Client: My target is the IrrE N-terminal-like domain-containing protein from Bacteria candidate phyla: MPSTNSLLDKLSSQFPELHFVEGNRFHWQPTKKTIQYDLSDTSFDAHLLHEASHAVLKHTSYQRDIDLIKMERDAWEYAKVTLGPQFDVIIPAAIIHNDMDTYRDWLHERSTCPTCKATGLQIQKKLYQCISCRQTWRVNDARICALRRYKIT

The starting nanobody, numbered sequentially, is: QVQLQESGGGLVQAGGSLRLSCAASGRTSNIVLMGWFRQAPGKEREFVAAIRLDIGMRYDADSVKGRFAISRDNAKNTVYLQMNSLKPEDTAVYYCAAILLILVGTTDGFTAYWGQGTQVTVSS

In silico complex, binder last:
Amino acid sequence: MPSTNSLLDKLSSQFPELHFVEGNRFHWQPTKKTIQYDLSDTSFDAHLLHEASHAVLKHTSYQRDIDLIKMERDAWEYAKVTLGPQFDVIIPAAIIHNDMDTYRDWLHERSTCPTCKATGLQIQKKLYQCISCRQTWRVNDARICALRRYKIT
Amino acid sequence: QVQLQESGGGLVQAGGSLRLSCAASGRTSNIVLMGWFRQAPGKEREFVAAIRLDIGMRYDADSVKGRFAISRDNAKNTVYLQMNSLKPEDTAVYYCAAILLILVGTTDGFTAYWGQGTQVTVSS
């Protein structure tokens, strides 16, 4: 049997309230208490523990884009420090750093003023304002698709 | 409620380095971002660099990218701007800014506190 099935079996036994469903990405769905997993992922064990950490930490929604980054950091820390040792999985720091870099890049792009290139702060869900020129702009939910920014005068 | 004290400016030859410091005092717990702006005579104030205090993410203007580096101390009350490979066009008054996020109902805003400025002069 593949080793990835062994971790999945252990997690299912430890967390019987969670549902594990095969798909094409790793994803935590809090309303359905479901973890989607991708059997083709070369870092399967690390990503599975990351999603399980979201479940244990009871992550649901977030108000600001910065809160998503904090939730992702906390999930990686819990996976590395708590679930990893519990299930005999060592999570390489490079996997965590690379994943967190994608969220930092995402936030950096969303928060860069399209007019003057200074930084902005989120003032509403999907709405930013530049700290320098006060230009406002909306952003789409670009974590899965290309970023789009729409200036608002 | 927040006071900012800049230091570290001065006269330096092109290619040289300076390190600016900005110490925040007062009610600093609500500061979400600190940064540096500069203004040369006859020009508009321009953004130089900023750091988010909650996650340490840094922003640099294109004109200083690779030459300037913003950082902070462990207590998050002091930020630094390391300025390397200085050019005469970097000559300006450098202002520290602290940005506080204000949450009001369903709309957030922010307000800025500014330092007095410190002169940086780069001679050829």

Consultant: The structures and binding changes here are a model's predictions, not experimental observations.

Client: The first step is D54T in CDR2, where Asp54 rests against the target's Ile66 and Lys70. Does it improve binding?

Consultant: No, predicted binding is far worse, and no reliable pose emerges. Threonine removes a negative charge beside the target's lysine and branches close to the backbone; either could matter. Asp54 stays.

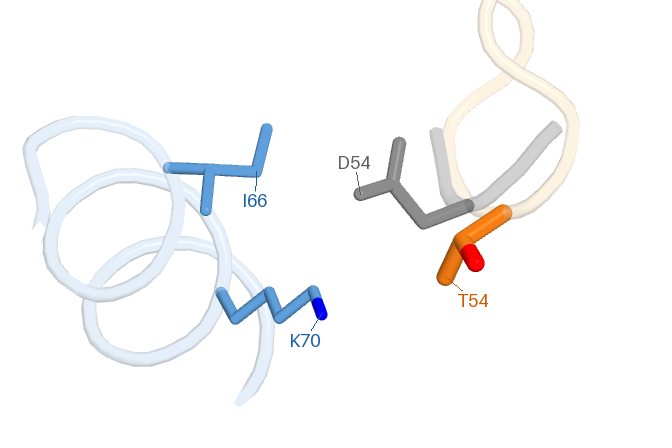
D54T overlaid on the earlier pose near target Ile66 and Lys70, with the old side chain gray, the new one orange and target residues blue. In every panel, a dashed line is a polar contact in that particular model; the text counts only contacts that most of the models share.

Client: Take L33A/M57D/G109S. CDR1's Leu33 grazes target Thr119, Leu121 and Ile131, CDR2's Met57 lies against Arg104, Leu107 and His108, and CDR3's Gly109 brushes Ile123. Does this variant retain less affinity than the working design?

Consultant: Yes, it is predicted to retain less, so it is dropped. Ala33 and Ser109 make no lasting contact, and Asp57 only skims target Arg104 and His108. Lost hydrophobic packing may outweigh gains elsewhere, including a salt bridge from binder Asp62 to target Lys117.

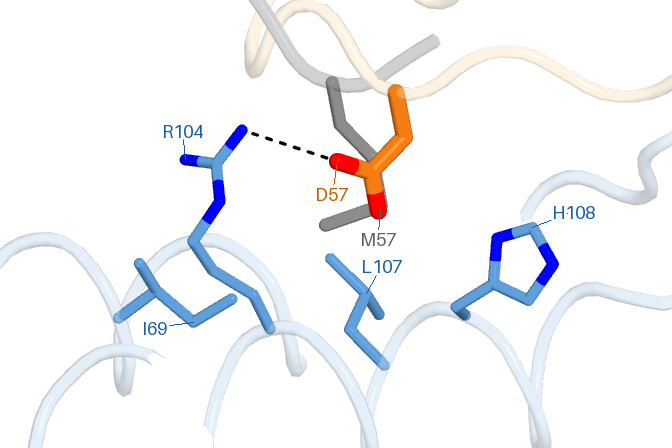
M57D beside target Ile69, Arg104, Leu107 and His108.

Client: In CDR3, Ile99 packs against target Leu121, Leu101 grazes Arg64 and Gln122, and Asp108 meets Ile123 through packing and a backbone-to-backbone hydrogen bond. Does I99Q/L101S/D108G weaken binding?

Consultant: Yes, sharply in the prediction, leaving no trustworthy pose. Two hydrophobic side chains turn polar, and glycine may loosen the backbone that pairs with the target, though I can't separate those effects. None is kept.

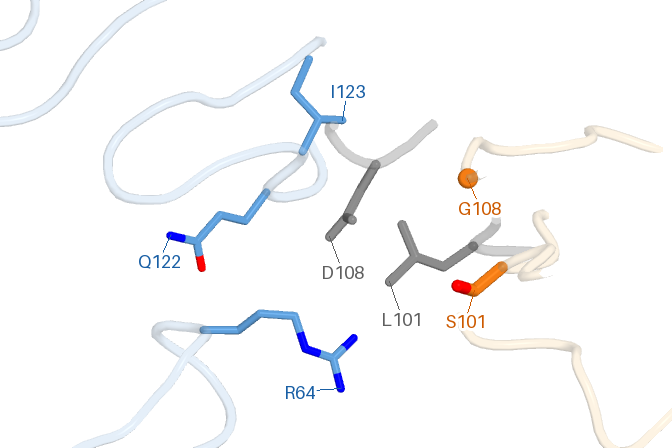
D108G and L101S overlaid on the earlier pose near target Arg64, Gln122 and Ile123.

Client: I'm thinking about R52V/M57R/Y59F in CDR2. Arg52 leans on target Ile66, Met57 on Arg104, Leu107 and His108, and Tyr59 on His108 and Thr119, with a hydrogen bond to Ser111. Worth it?

Consultant: Probably not; binding is predicted to fall steeply, with the placement uncertain. Arg57 would put positive charge beside target Arg104, a plausible problem, but the other edits may contribute. The working design is unchanged.

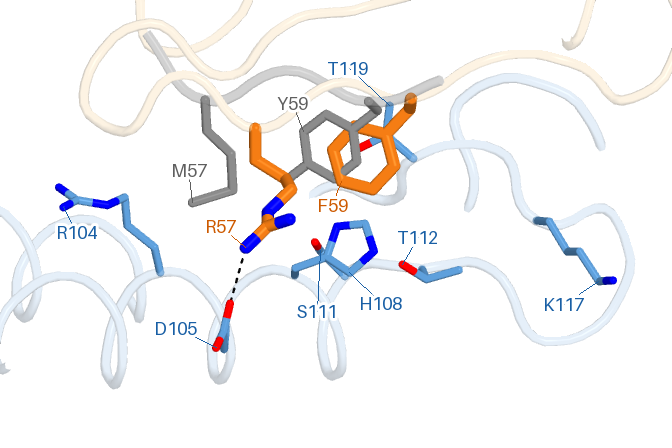
Y59F and M57R with target residues including Arg104, His108, Ser111 and Thr119.

Client: What about D54N, at the aspartate touching target Ile66 and Lys70? Is that variant a poorer binder?

Consultant: Yes, a poorer one by prediction, and it is set aside. The nanobody docks differently, with Asn54 against target Asp101 and hydrogen bonded to Asp105. Asparagine is nearly aspartate's shape without the charge, which suggests the charge helps hold the original pose.

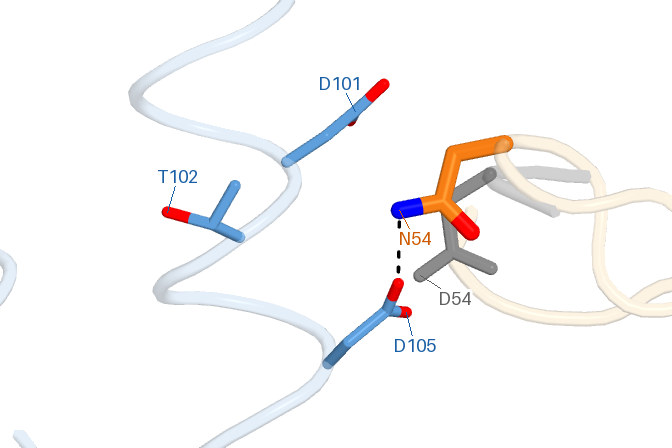
D54N near target Asp101, Thr102 and Asp105, with the old binder overlaid on the new pose.

Client: Met57 and Tyr59 cover the target helix around His108, while Asp108 of the binder pairs with target Ile123. Does M57S/Y59T/D108Y improve binding?

Consultant: No, it makes predicted binding worse, and the model settles on no dependable pose. Serine and threonine may be too small to cover that helix, while the tyrosine's effect is unclear. We keep the starting sequence.

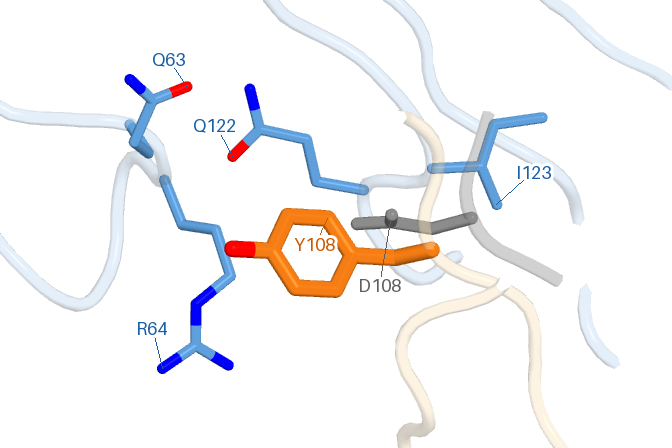
D108Y beside target Gln63, Arg64, Gln122 and Ile123.

Client: CDR3's Phe110 sits against target Leu121, Gln129, Ile131 and Arg134. Does the F110I variant retain less affinity?

Consultant: No, it is predicted to hold more, and it becomes the working design. Ile110 packs against target Ile123, Gln129 and Ile131, with a backbone hydrogen bond to Arg134, while binder Leu101 now settles on Leu121. A smaller, branched hydrophobe seems to fit these strands better than a ring.

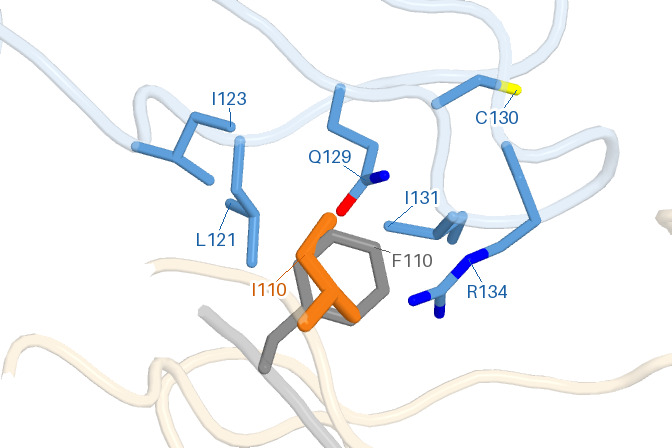
F110I among target Leu121, Ile123, Gln129, Ile131 and Arg134.

Client: Now Leu101 lies on target Leu121, Leu103 just reaches Arg64, and Gly109 has no regular partner. Does L101R/L103I/G109Y in CDR3 weaken binding?

Consultant: Yes, it is expected to, so we leave it. The pose shifts: Tyr109 packs against target Leu107 and His108, hydrogen bonding to the histidine, while Arg101 and Ile103 have no stable contacts. Giving up the leucine-to-leucine packing may be part of the cost.

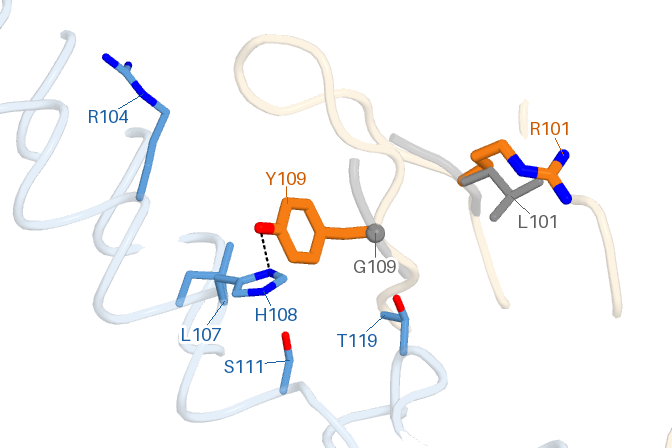
G109Y and L101R with target Arg104, Leu107, His108, Ser111 and Thr119, the old binder overlaid on the new pose.

Client: Consider I99R/L101F/L103I/G109F. Ile99 touches target Leu121 and Ile131, Leu101 touches Leu121, Leu103 skims Arg64, and Gly109 is free. Worth it?

Consultant: Probably not; a large loss is predicted, without a credible pose. Arginine would bring charge into a hydrophobic patch, and the new rings could crowd the loop. Those are guesses, and the edits are all discarded.

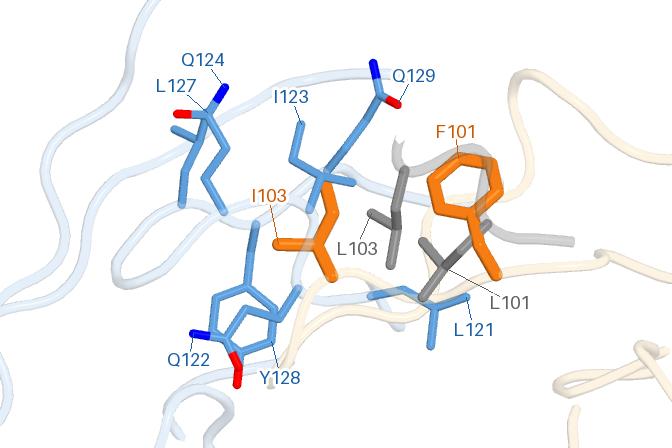
L101F and L103I overlaid on the earlier pose near target Leu121, Gln122, Ile123 and Gln124.

Client: Leu33 lightly meets target Thr119, Leu121 and Ile131, Tyr59 meets His108, Ser111 and Thr119, and Ile99 meets Leu121 and Ile131. Is L33E/Y59W/I99L a poorer binder?

Consultant: Yes, far poorer as modelled, with no clear docking position. Glutamate may be badly placed beside those hydrophobes, tryptophan may be too bulky, and even leucine changes the shape. The working design still carries only F110I.

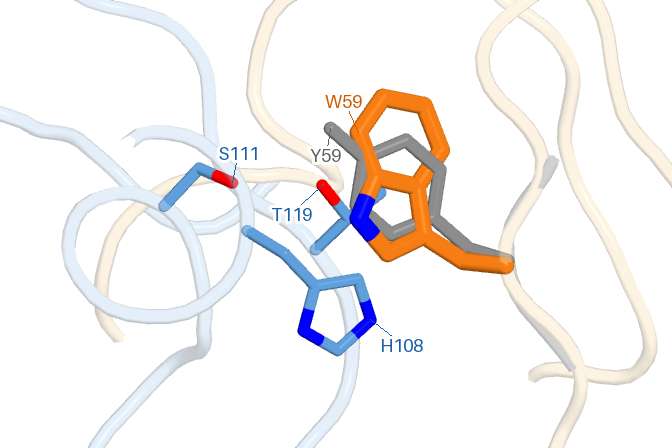
Y59W overlaid on the earlier pose near target His108, Ser111 and Thr119.

Client: The binder's Asp108 now only brushes target Ile123. Does D108N improve binding?

Consultant: No, predicted binding is much worse, and the pose becomes unreliable. Such a light contact doesn't explain so large a drop. The edit isn't adopted here.

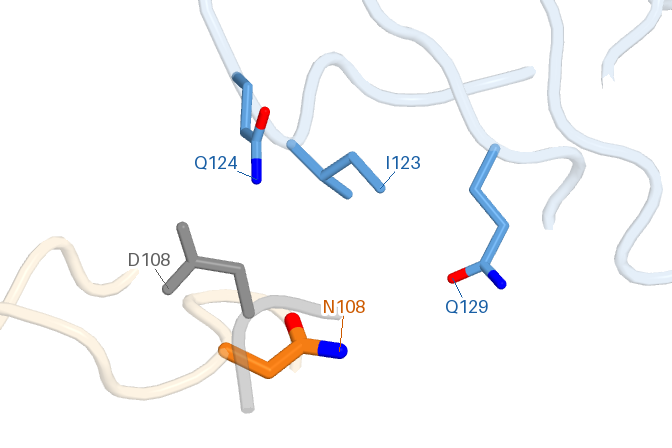
D108N beside target Ile123, Gln124 and Gln129.

Client: Next is L33M/R52F/Y59F/L103S. Leu33 grazes target Thr119, Leu121 and Ile131, Arg52 leans on Ile66, Tyr59 packs on His108 and Thr119 and hydrogen bonds to Ser111, and Leu103 skims Arg64. Does it retain less affinity?

Consultant: No, the prediction is that it holds more, and all four edits carry forward. Met33 now packs against the residues leucine only grazed, Phe52 bridges target Ile66 and Leu121, and Phe59 keeps tyrosine's neighbors without the hydrogen bond. Ser103 has no steady partner. Binder Asp54 leaves Ile66 but forms a salt bridge with Lys70. Fuller hydrophobic packing is a likely reason, though no single edit can take the credit.

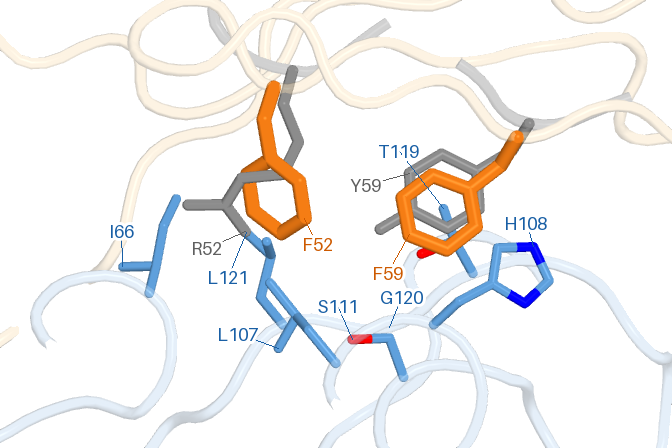
Y59F and R52F with target Ile66, Leu107, His108, Ser111, Thr119 and Leu121.

Client: Besides that salt bridge to target Lys70, Asp54 has a backbone hydrogen bond to Arg73. CDR3's Ile102 makes no steady contact, and Asp108 brushes Ile123. Does D54E/I102V/D108N weaken binding?

Consultant: No, it strengthens predicted binding, making this the working design. Glu54 forms salt bridges with target Arg64 and Lys70 and packs against Ile66, so keeping the charge while extending its reach may help. Val102 stays off the target, and Asn108 packs against Ile123. D108N alone fared badly earlier, so either its effect depends on its surroundings or the other edits outweigh it.

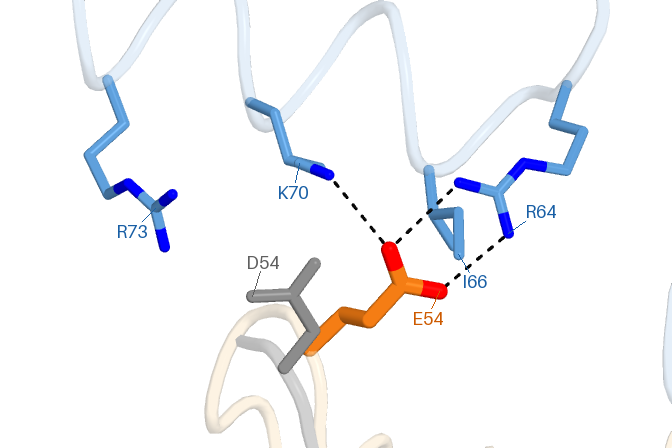
D54E with target Arg64, Ile66, Lys70 and Arg73.

Client: I'm weighing R58G/L100K/A112V. Arg58 in CDR2 and Leu100 and Ala112 in CDR3 all lack steady target contacts. Worth it?

Consultant: Probably, yes. A gain is predicted, and the set is kept. Gly58 makes a backbone hydrogen bond to target Arg104, Val112 grazes Ile131 and Arg134, and Lys100 has no consistent contact. The binder's Ala50 picks up Thr119 and its Phe52 picks up Ser111, while its Met33 loses Leu121 and its Phe37 loses Ala118. Removing an arginine may ease the approach to Arg104, but that edit isn't isolated.

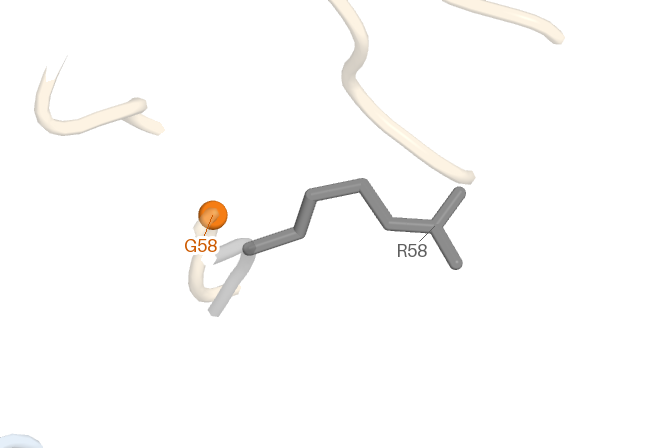
R58G, with no target residue close enough to be drawn.

Client: Glu54 pairs with target Arg64 and Lys70 and touches Ile66, though it lies near Asp67. Ile55 packs against Ile66, Ile69 and Lys70, its backbone bonding to Arg73, and Ile110 against Leu121, Gln129, Ile131 and Arg134. Is E54I/I55K/I110E a poorer binder?

Consultant: Yes, it is predicted to be far poorer, with no convincing pose, and it is dropped. It removes the acid behind the salt bridges and puts charges into two hydrophobic sites, any of which could be responsible.

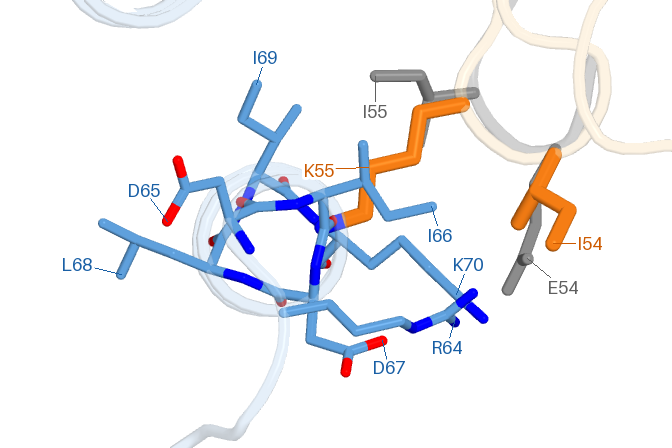
I55K and E54I overlaid on the earlier pose near target Arg64, Ile66, Asp67, Ile69 and Lys70.

Client: Which design comes out best?

Consultant: The one carrying L33M/R52F/D54E/R58G/Y59F/L100K/I102V/L103S/D108N/F110I/A112V. It is predicted to bind far better than the start, with a confidently modelled interface: QVQLQESGGGLVQAGGSLRLSCAASGRTSNIVMMGWFRQAPGKEREFVAAIFLEIGMGFDADSVKGRFAISRDNAKNTVYLQMNSLKPEDTAVYYCAAIKLVSVGTTNGITVYWGQGTQVTVSS

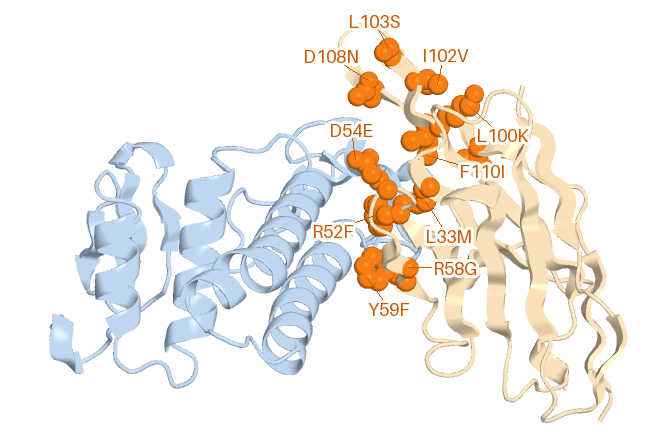
The whole final complex, with the target pale blue, the binder pale orange and side chains differing from the start as orange spheres.

Client: So what does this target want from a binder?

Consultant: The predictions favor broad hydrophobic coverage with a well-placed acid. Against the target's helices, that means glutamate at binder position 54 reaching Arg64 and Lys70, Ile55 and Met57 covering Ile69, and phenylalanines at 52 and 59 around Leu107. Gly58 offers its backbone to Arg104.

Around target Thr119, Leu121 and Ile131, they favor aliphatic side chains, namely the binder's Val32, Met33, Ile99, Leu101 and Ile110, backed by framework Phe37 and Phe47. Binder Asn108 hydrogen bonds to the backbone of target Ile123, though its benefit is uncertain.

They argue against neutralizing position 54. More tentatively, since those edits came in groups, they disfavor charges at 33, 55, 57, 99, 101 or 110, small polar residues at 57 and 59, and aromatic rings at 109.